# A helical minibinder against a bacterial nucleotidyltransferase domain

The site on this bacterial polymerase beta nucleotidyltransferase domain-containing protein poses a mixed chemical problem. Aromatic and aliphatic side chains lie among acidic ones across a helix, strands and loops, so a binder must cover nonpolar surface while accommodating negative charge. All structures and binding effects described here came from computation, and none was measured.

Target sequence: MSASSREILAELKALLAHRFGEEVQQVMLFGSQSQGTATEDFDYDILVVLQHEYDWRKEKQIINACYHLDLKYDILTDVKVISLNELHSPKGQQPYIVNALQKGMSV

Starting binder, 68 residues: GMREVVEILRANLERLERMTDRRAKRRFYEALFVPMKDAAFVARRLGLPREKEEIKALLRRSREVMRQ

Structure prediction before any mutation:
């Protein structure tokens, strides 16, 4: 039996909190996996909200940490990163951000 | 550029498909996984959605190959 989406998300949040501490404010699953409409092998669309601004190196570090779960659970995560400041900018108005905030699952 | 990276990844997937030694195949798959994920990240940052989706398709296919 495979782990549920909530269990995977909880493990991911715990992993990121361990490695990056309070910098990681929120971890959300959105898209088909969050809505229960996914069948087999659809991507796990993940939004990671950071407390502060970040550069591409920090973004890559966050995303690379998630690869462990892809291999462990035989899934494909698609991880996107945004800061709290960016949420209040035009970048926060992108459809996938709005969808994640409105319909996403968090733990 | 990114086009060449996609073609290298595709060739590596074709090699994976042809492997018959299960342990060697698993090791090759694991070695290929991170480069594929990294390439998808780079394609996204460069604003290359076609290449990103192609790499994601290669990732999905590689998982199917390992399930056979």
């Amino acid at each position: 039996m495979s782990a549920s989406s909530r269990e995977i998300l909880a493990e991911l949040k715990a992993l990121l909190a361990h490695r990056f501490g309070e910098e990681v404010q929120q971890v959300m699953l959105f898209g088909s996996q969050s809505q229960g409409t996914a069948t087999e092998d659809f991507d796990y669309d993940i939004l990671v909200v950071l407390q502060h601004e970040y550069d591409w190196r920090k973004e890559k570090q966050i995303i690379n940490a998630c690869y462990h779960l892809d291999l462990k659970y035989d899934i494909l995560t698609d991880v996107k990163v945004i800061s709290l400041n960016e949420l209040h900018s035009p970048k926060g108005q992108q459809p996938y951000i709005v969808n994640a905030l409105q319909k996403g699952m968090s733990v | 550029g990114m086009r060449e990276v996609v073609e290298i990844l595709r060739a590596n997937l074709e090699r994976l498909e042809r492997m018959t030694d299960r342990r060697a195949k698993r090791r090759f798959y694991e070695a290929l996984f991170v480069p594929m994920k990294d390439a998808a990240f780079v394609a996204r940052r460069l604003g290359l959605p076609r290449e990103k989706e192609e790499i994601k398709a290669l990732l999905r296919r590689s998982r199917e190959v390992m399930r056979q």

Each trial made one replacement in the incumbent, the best design up to that point, and was compared with it.

## The target helix and neighbouring strands

Carrying K37R, the binder was predicted to bind worse than the incumbent. Lys37, in the binder's second helix, lay against target Tyr67, formed a salt bridge with Asp70 and hydrogen-bonded to the Thr77 backbone. Arginine reproduced all of this, so the local contacts did not explain the decline, although binder Arg44 and Arg45 lost polar contacts farther away.

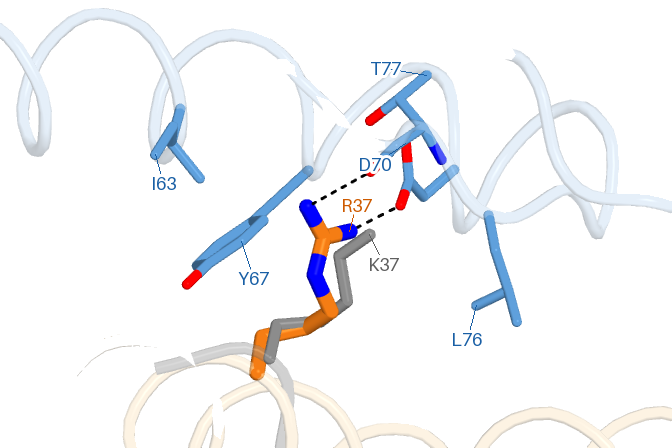
K37R beside target Tyr67, Asp70 and Thr77, with the old side chain gray, the new one orange and target residues blue. Throughout, dashed lines are the polar contacts of just the one model drawn; the discussion ignores those that don't recur across predictions.

With K56Q, the modelled complex seemed just as tightly bound. Lys56, in the binder's third helix, had paired with target Asp43 and Asp78, whereas glutamine only grazed Asp43. These salt bridges were apparently dispensable, or were offset by a new one between binder Arg67 and target Glu40. Lysine was retained.

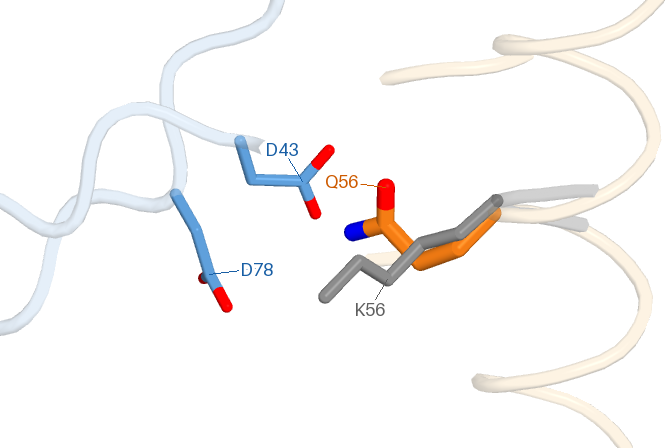
K56Q with target Asp43 and Asp78.

For F41K, the prediction was much weaker binding. Phe41, in the binder's second helix, had rested on target Ile63 and the side chains of Glu59 and Lys60. The variant could not be placed reliably on the target. Exchanging a broad nonpolar ring for a charge near target Lys60 probably removed an anchor.

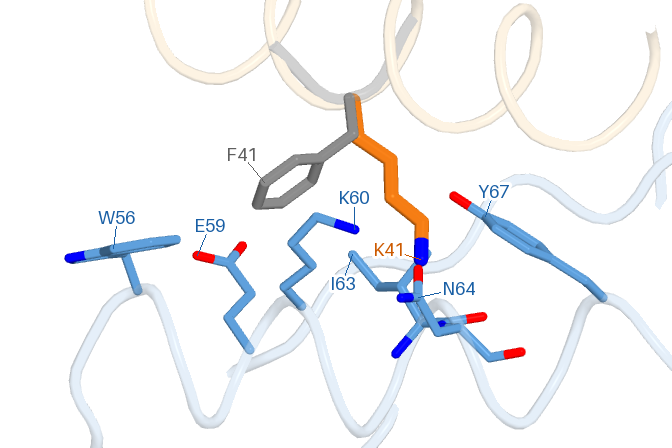
F41K overlaid on the earlier design's pose, near target Glu59, Lys60 and Ile63.

## The Leu76 patch and the periphery

Carrying L59R, the modelled complex appeared less stable than the incumbent. Leu59, in the binder's third helix, packed against target Leu76. Arginine kept that contact and added a hydrogen bond to the Ile75 backbone, but binder Asp38 lost its bond to target Tyr67. A long, charged side chain may have fitted this nonpolar spot less well than compact leucine.

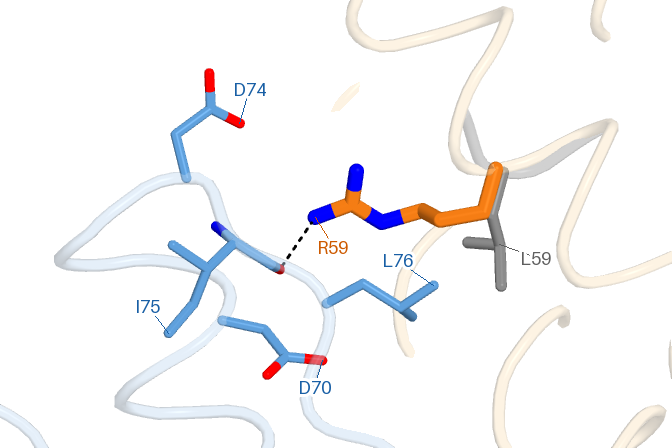
L59R with target Ile75 and Leu76.

With Y29R, recognition of the target was expected to continue unaltered. Tyr29, in the binder's second helix, had only brushed target Leu71, and arginine formed a salt bridge with Asp74. The pair brought no net gain, perhaps because binder Arg63 and Arg67 already engaged that aspartate. Tyrosine stayed.

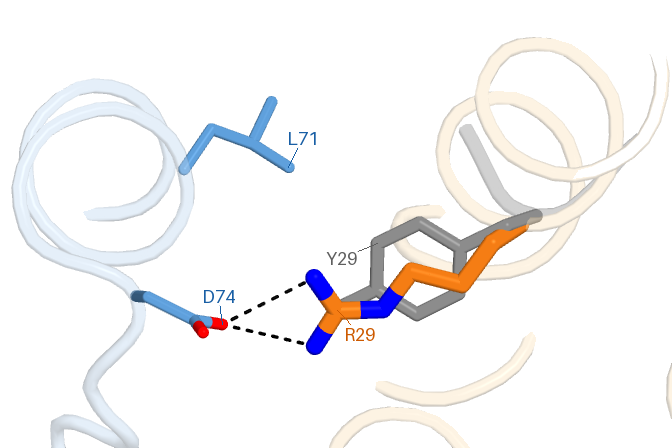
Y29R with target Leu71 and Asp74.

Carrying K52Q, the binder was predicted to bind like the incumbent. Lys52, in the binder's third helix, sat near the similarly charged target Lys80, while glutamine made no persistent contact. Any repulsion relieved was probably small, and the replacement was not kept.

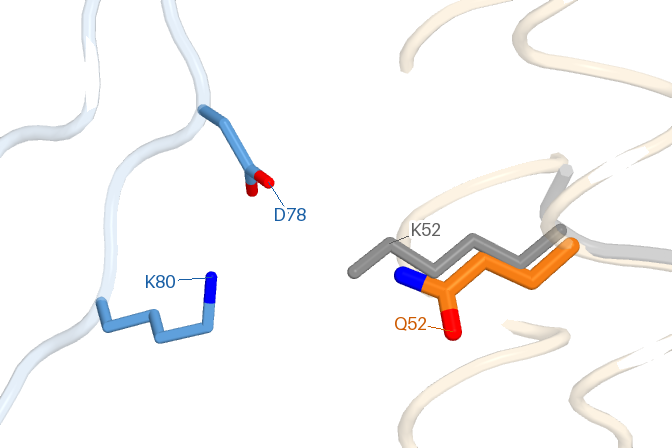
K52Q with target Asp78 and Lys80.

With R3E, the computed complex seemed as tightly bound as before. Neither side chain at this position in the binder's first helix contacted the target consistently, which probably explained the indifference to charge reversal. Arginine remained.

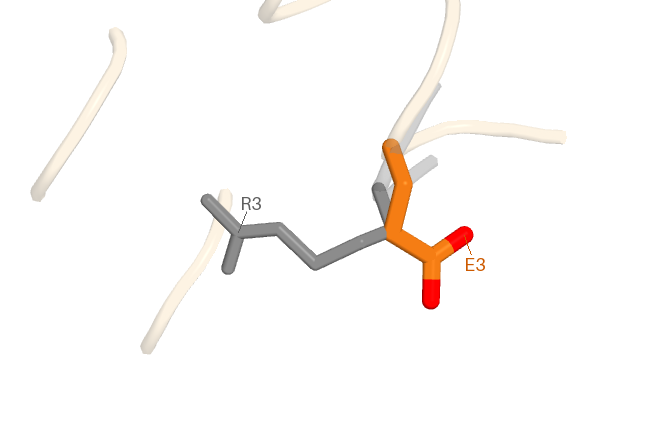
R3E, with no target residue close enough to be drawn.

For L59F, the likely result was worse binding. Phenylalanine still met target Leu76, as leucine had, but binder Phe33 and Arg63 both lost contact with it. The ring may have crowded its neighbours. Together with L59R, this suggested that the position had little use for a larger side chain, whether charged or nonpolar.

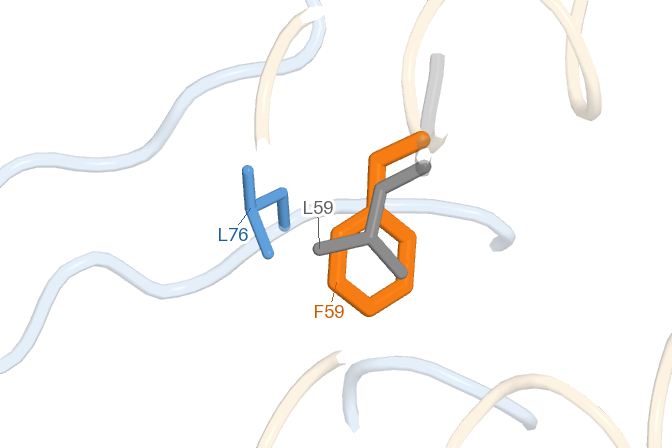
L59F with target Leu76.

Carrying F33I, the predicted complex appeared less stable than the incumbent. Phe33, in the binder's second helix, spanned target Asp70, Leu71 and Leu76, whereas isoleucine scarcely reached Leu71. Nonpolar character alone seemed insufficient without the ring's reach.

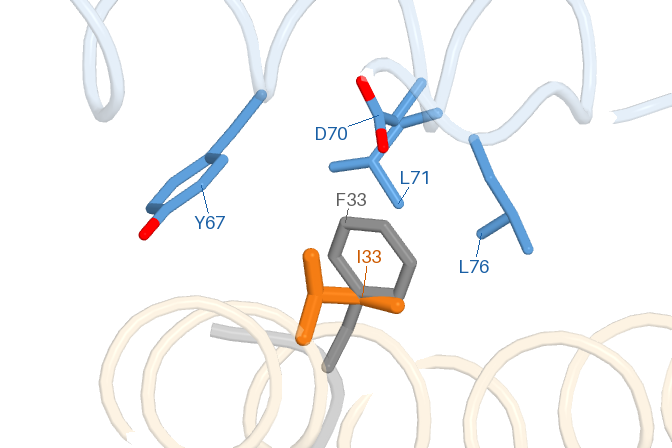
F33I with target Asp70, Leu71 and Leu76.

## The acidic loops

With R67E, recognition of the target was predicted to deteriorate sharply. Arg67, at the end of the binder's third helix, had formed salt bridges with target Asp41 and Asp74. No dependable binding geometry emerged for the variant, plausibly because glutamate turned attraction to both loops into repulsion.

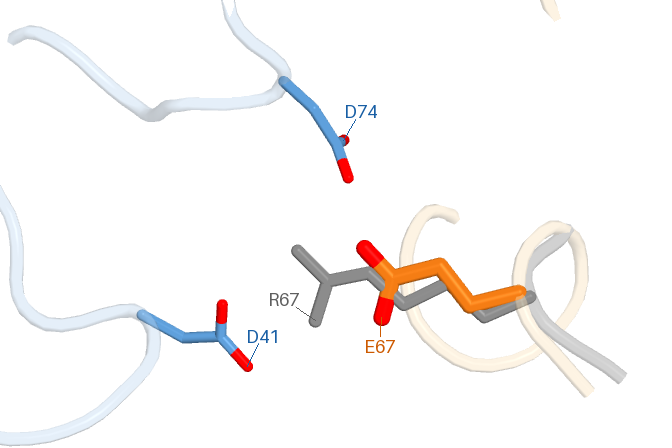
R67E overlaid on the earlier design's pose, near target Asp41 and Asp74.

Carrying R60K, the binder was predicted to bind better, and it became the incumbent. Arg60, in the binder's third helix, had paired with target Asp43 and packed against Leu76. Lysine only lightly touched these residues, Asp41 and Phe42. Elsewhere, binder Phe33 reached target Tyr67, and binder Arg26 engaged target Asp74 and the Leu71 backbone. The slimmer side chain may have let the binder settle differently, but the same gains had accompanied the unfavourable K37R, so the cause remained uncertain.

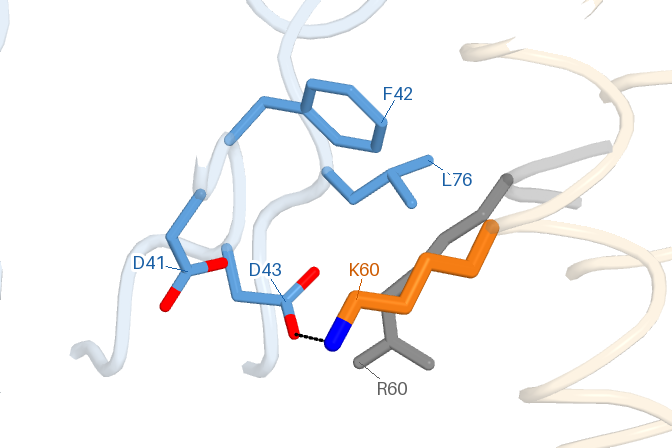
R60K with target Asp41, Phe42, Asp43 and Leu76.

## The surface around Tyr67 and Leu71

With V34W, the modelled complex seemed more loosely bound than the new incumbent. Val34, in the binder's second helix, packed against target Tyr67, and tryptophan extended the contact to Leu71. However, binder Asp38 lost its hydrogen bond to Tyr67 and binder Phe33 left target Leu76, suggesting that the added bulk disturbed the surrounding fit.

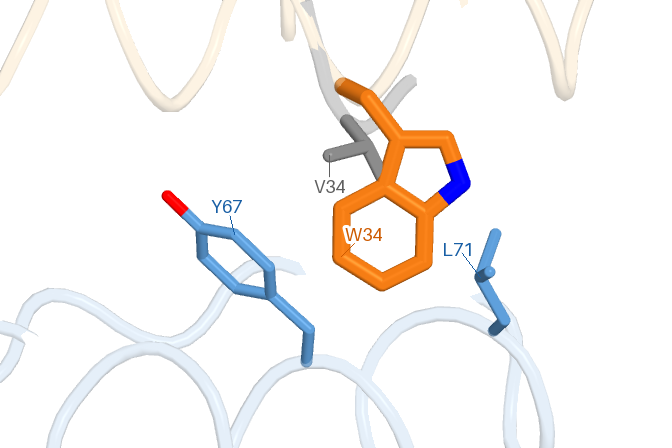
V34W with target Tyr67 and Leu71.

For F33Y, the forecast was far worse binding. Tyrosine kept phenylalanine's packing against target Asp70, Leu71 and Leu76 and added hydrogen bonds to Asp70 and the Ile75 backbone. It lost target Tyr67, however, and binder Arg63 lost part of its hold on target Asp74. Accommodating the hydroxyl may have cost more, in fit and in lost hydration, than its bonds returned.

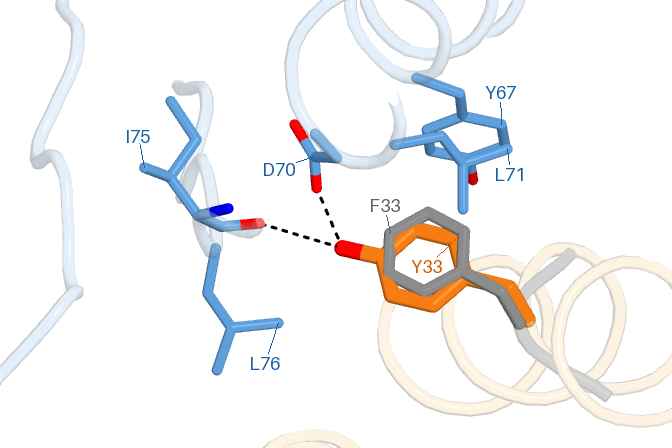
F33Y with target Tyr67, Asp70, Leu71, Ile75 and Leu76.

## Phe42, Asp74 and the edge of the site

Carrying R67H, the computed complex appeared less stable than the incumbent. Binder Arg67 by then lay against target Phe42 and engaged Glu40 through a salt bridge and a backbone hydrogen bond. Histidine merely packed against Asp74. Being shorter and mostly neutral, it probably suited these acidic loops less than arginine, though it was better tolerated than glutamate had been.

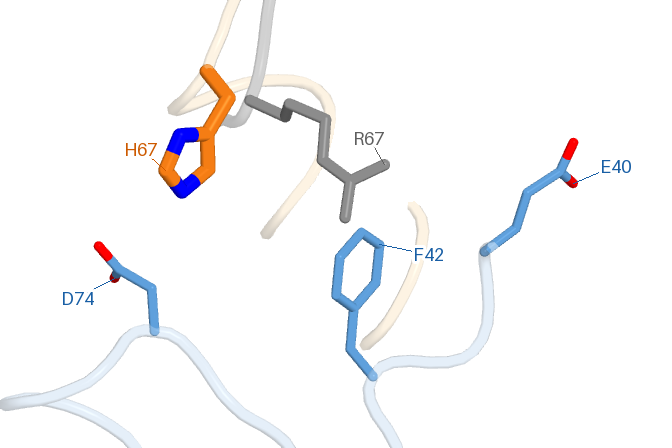
R67H with target Glu40, Phe42 and Asp74.

With R26D, recognition of the target was expected to deteriorate greatly. Arg26, early in the binder's second helix, paired with target Asp74 and hydrogen-bonded to the Leu71 backbone. Aspartate made no lasting contact, and binder Phe33 and Phe41 each lost some packing. A short, negative side chain could not replace arginine's interactions and was probably repelled by Asp74.

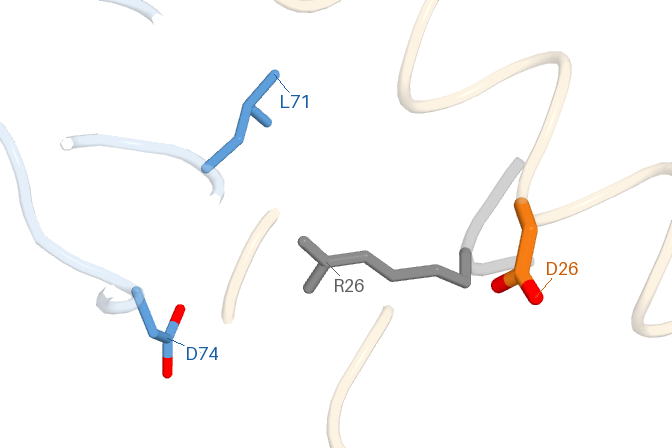
R26D with target Leu71 and Asp74.

Carrying R63L, the binder was predicted to bind better than the incumbent, which it replaced. Arg63, in the binder's third helix, had packed against target Phe42, Asp74 and Leu76, also forming a salt bridge and a backbone hydrogen bond with Asp74. Leucine gave up those polar interactions, kept the packing and added Ile75. Despite the nearby acid, this recess seemed to favour a compact nonpolar occupant.

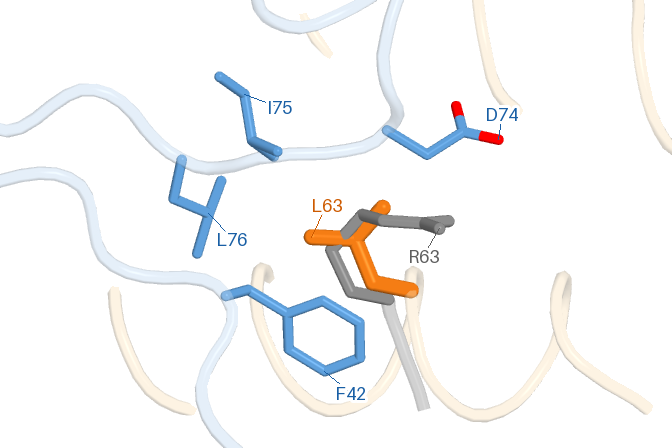
R63L with target Phe42, Asp74, Ile75 and Leu76.

With L63W, the modelled complex seemed much more loosely bound. Tryptophan touched target Phe42 and Asp74 but lost leucine's contacts with Ile75 and Leu76. Binder Glu64 and Arg67 also came away from target Phe42, and binder Lys60 lost a salt bridge to target Asp43. The indole was probably too large for the recess.

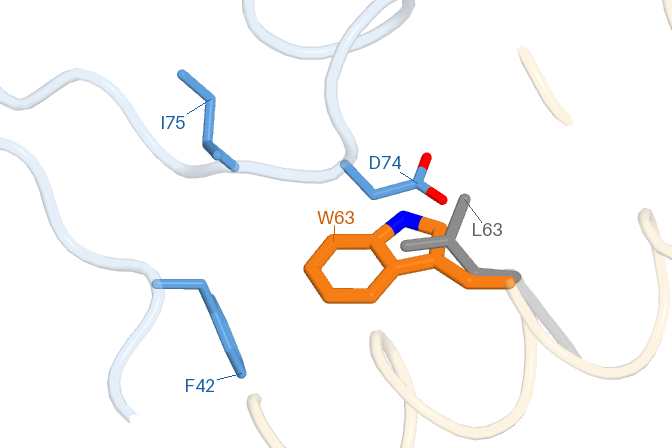
L63W with the old binder overlaid on the new pose, near target Phe42, Asp74 and Ile75.

For S62A, predicted binding was essentially unchanged. Neither serine nor alanine at this position in the binder's third helix made sustained contact with the target. Neighbouring Leu63 lost its contact with target Ile75 without evident cost, and serine was retained.

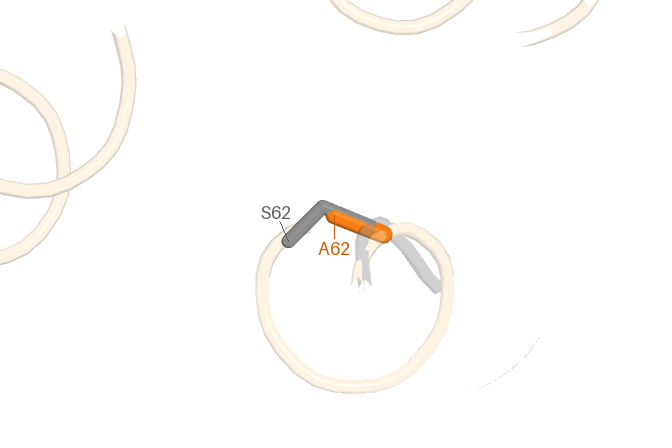
S62A, with no target residue close enough to be drawn.

## The interface as a whole

The best design carried R60K+R63L. It was predicted to bind far better than the starting binder, and its interface was modelled with confidence.

Final binder sequence: GMREVVEILRANLERLERMTDRRAKRRFYEALFVPMKDAAFVARRLGLPREKEEIKALLKRSLEVMRQ

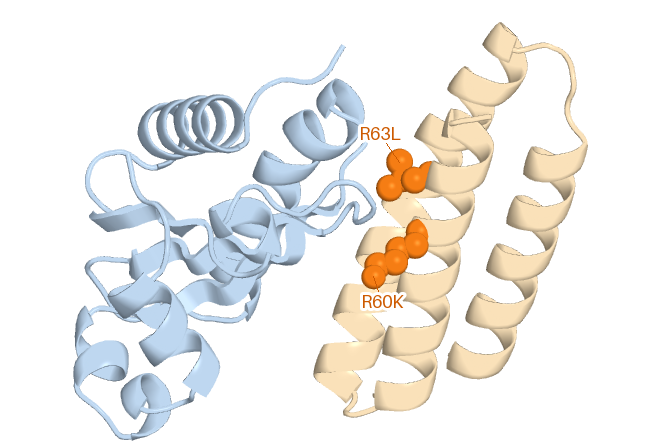
The final complex, with the target pale blue, the binder pale orange and the R60K+R63L side chains as orange spheres.

The predictions favoured a closely fitted nonpolar core. Binder Phe41 covered target Trp56, Glu59, Lys60 and Ile63, while binder Phe33 covered target Tyr67, Asp70 and Leu71. Around these rings, they favoured modest aliphatic side chains: binder Val34 against target Tyr67, binder Leu59 against target Leu76, and binder Leu63 among target Phe42, Ile75 and Leu76.

Near the target's acids, the predictions favoured arginine at binder positions 26 and 67, and lysine over arginine at 37 and 60. The replacements tried at binder positions 3, 29, 52, 56 and 62 made little difference. They argued against negative charge facing the acidic loops, lysine at position 41, a smaller or hydroxylated side chain at 33, and added bulk at 34, 59 or 63. Extra hydrogen bonds or salt bridges did not by themselves improve predicted binding.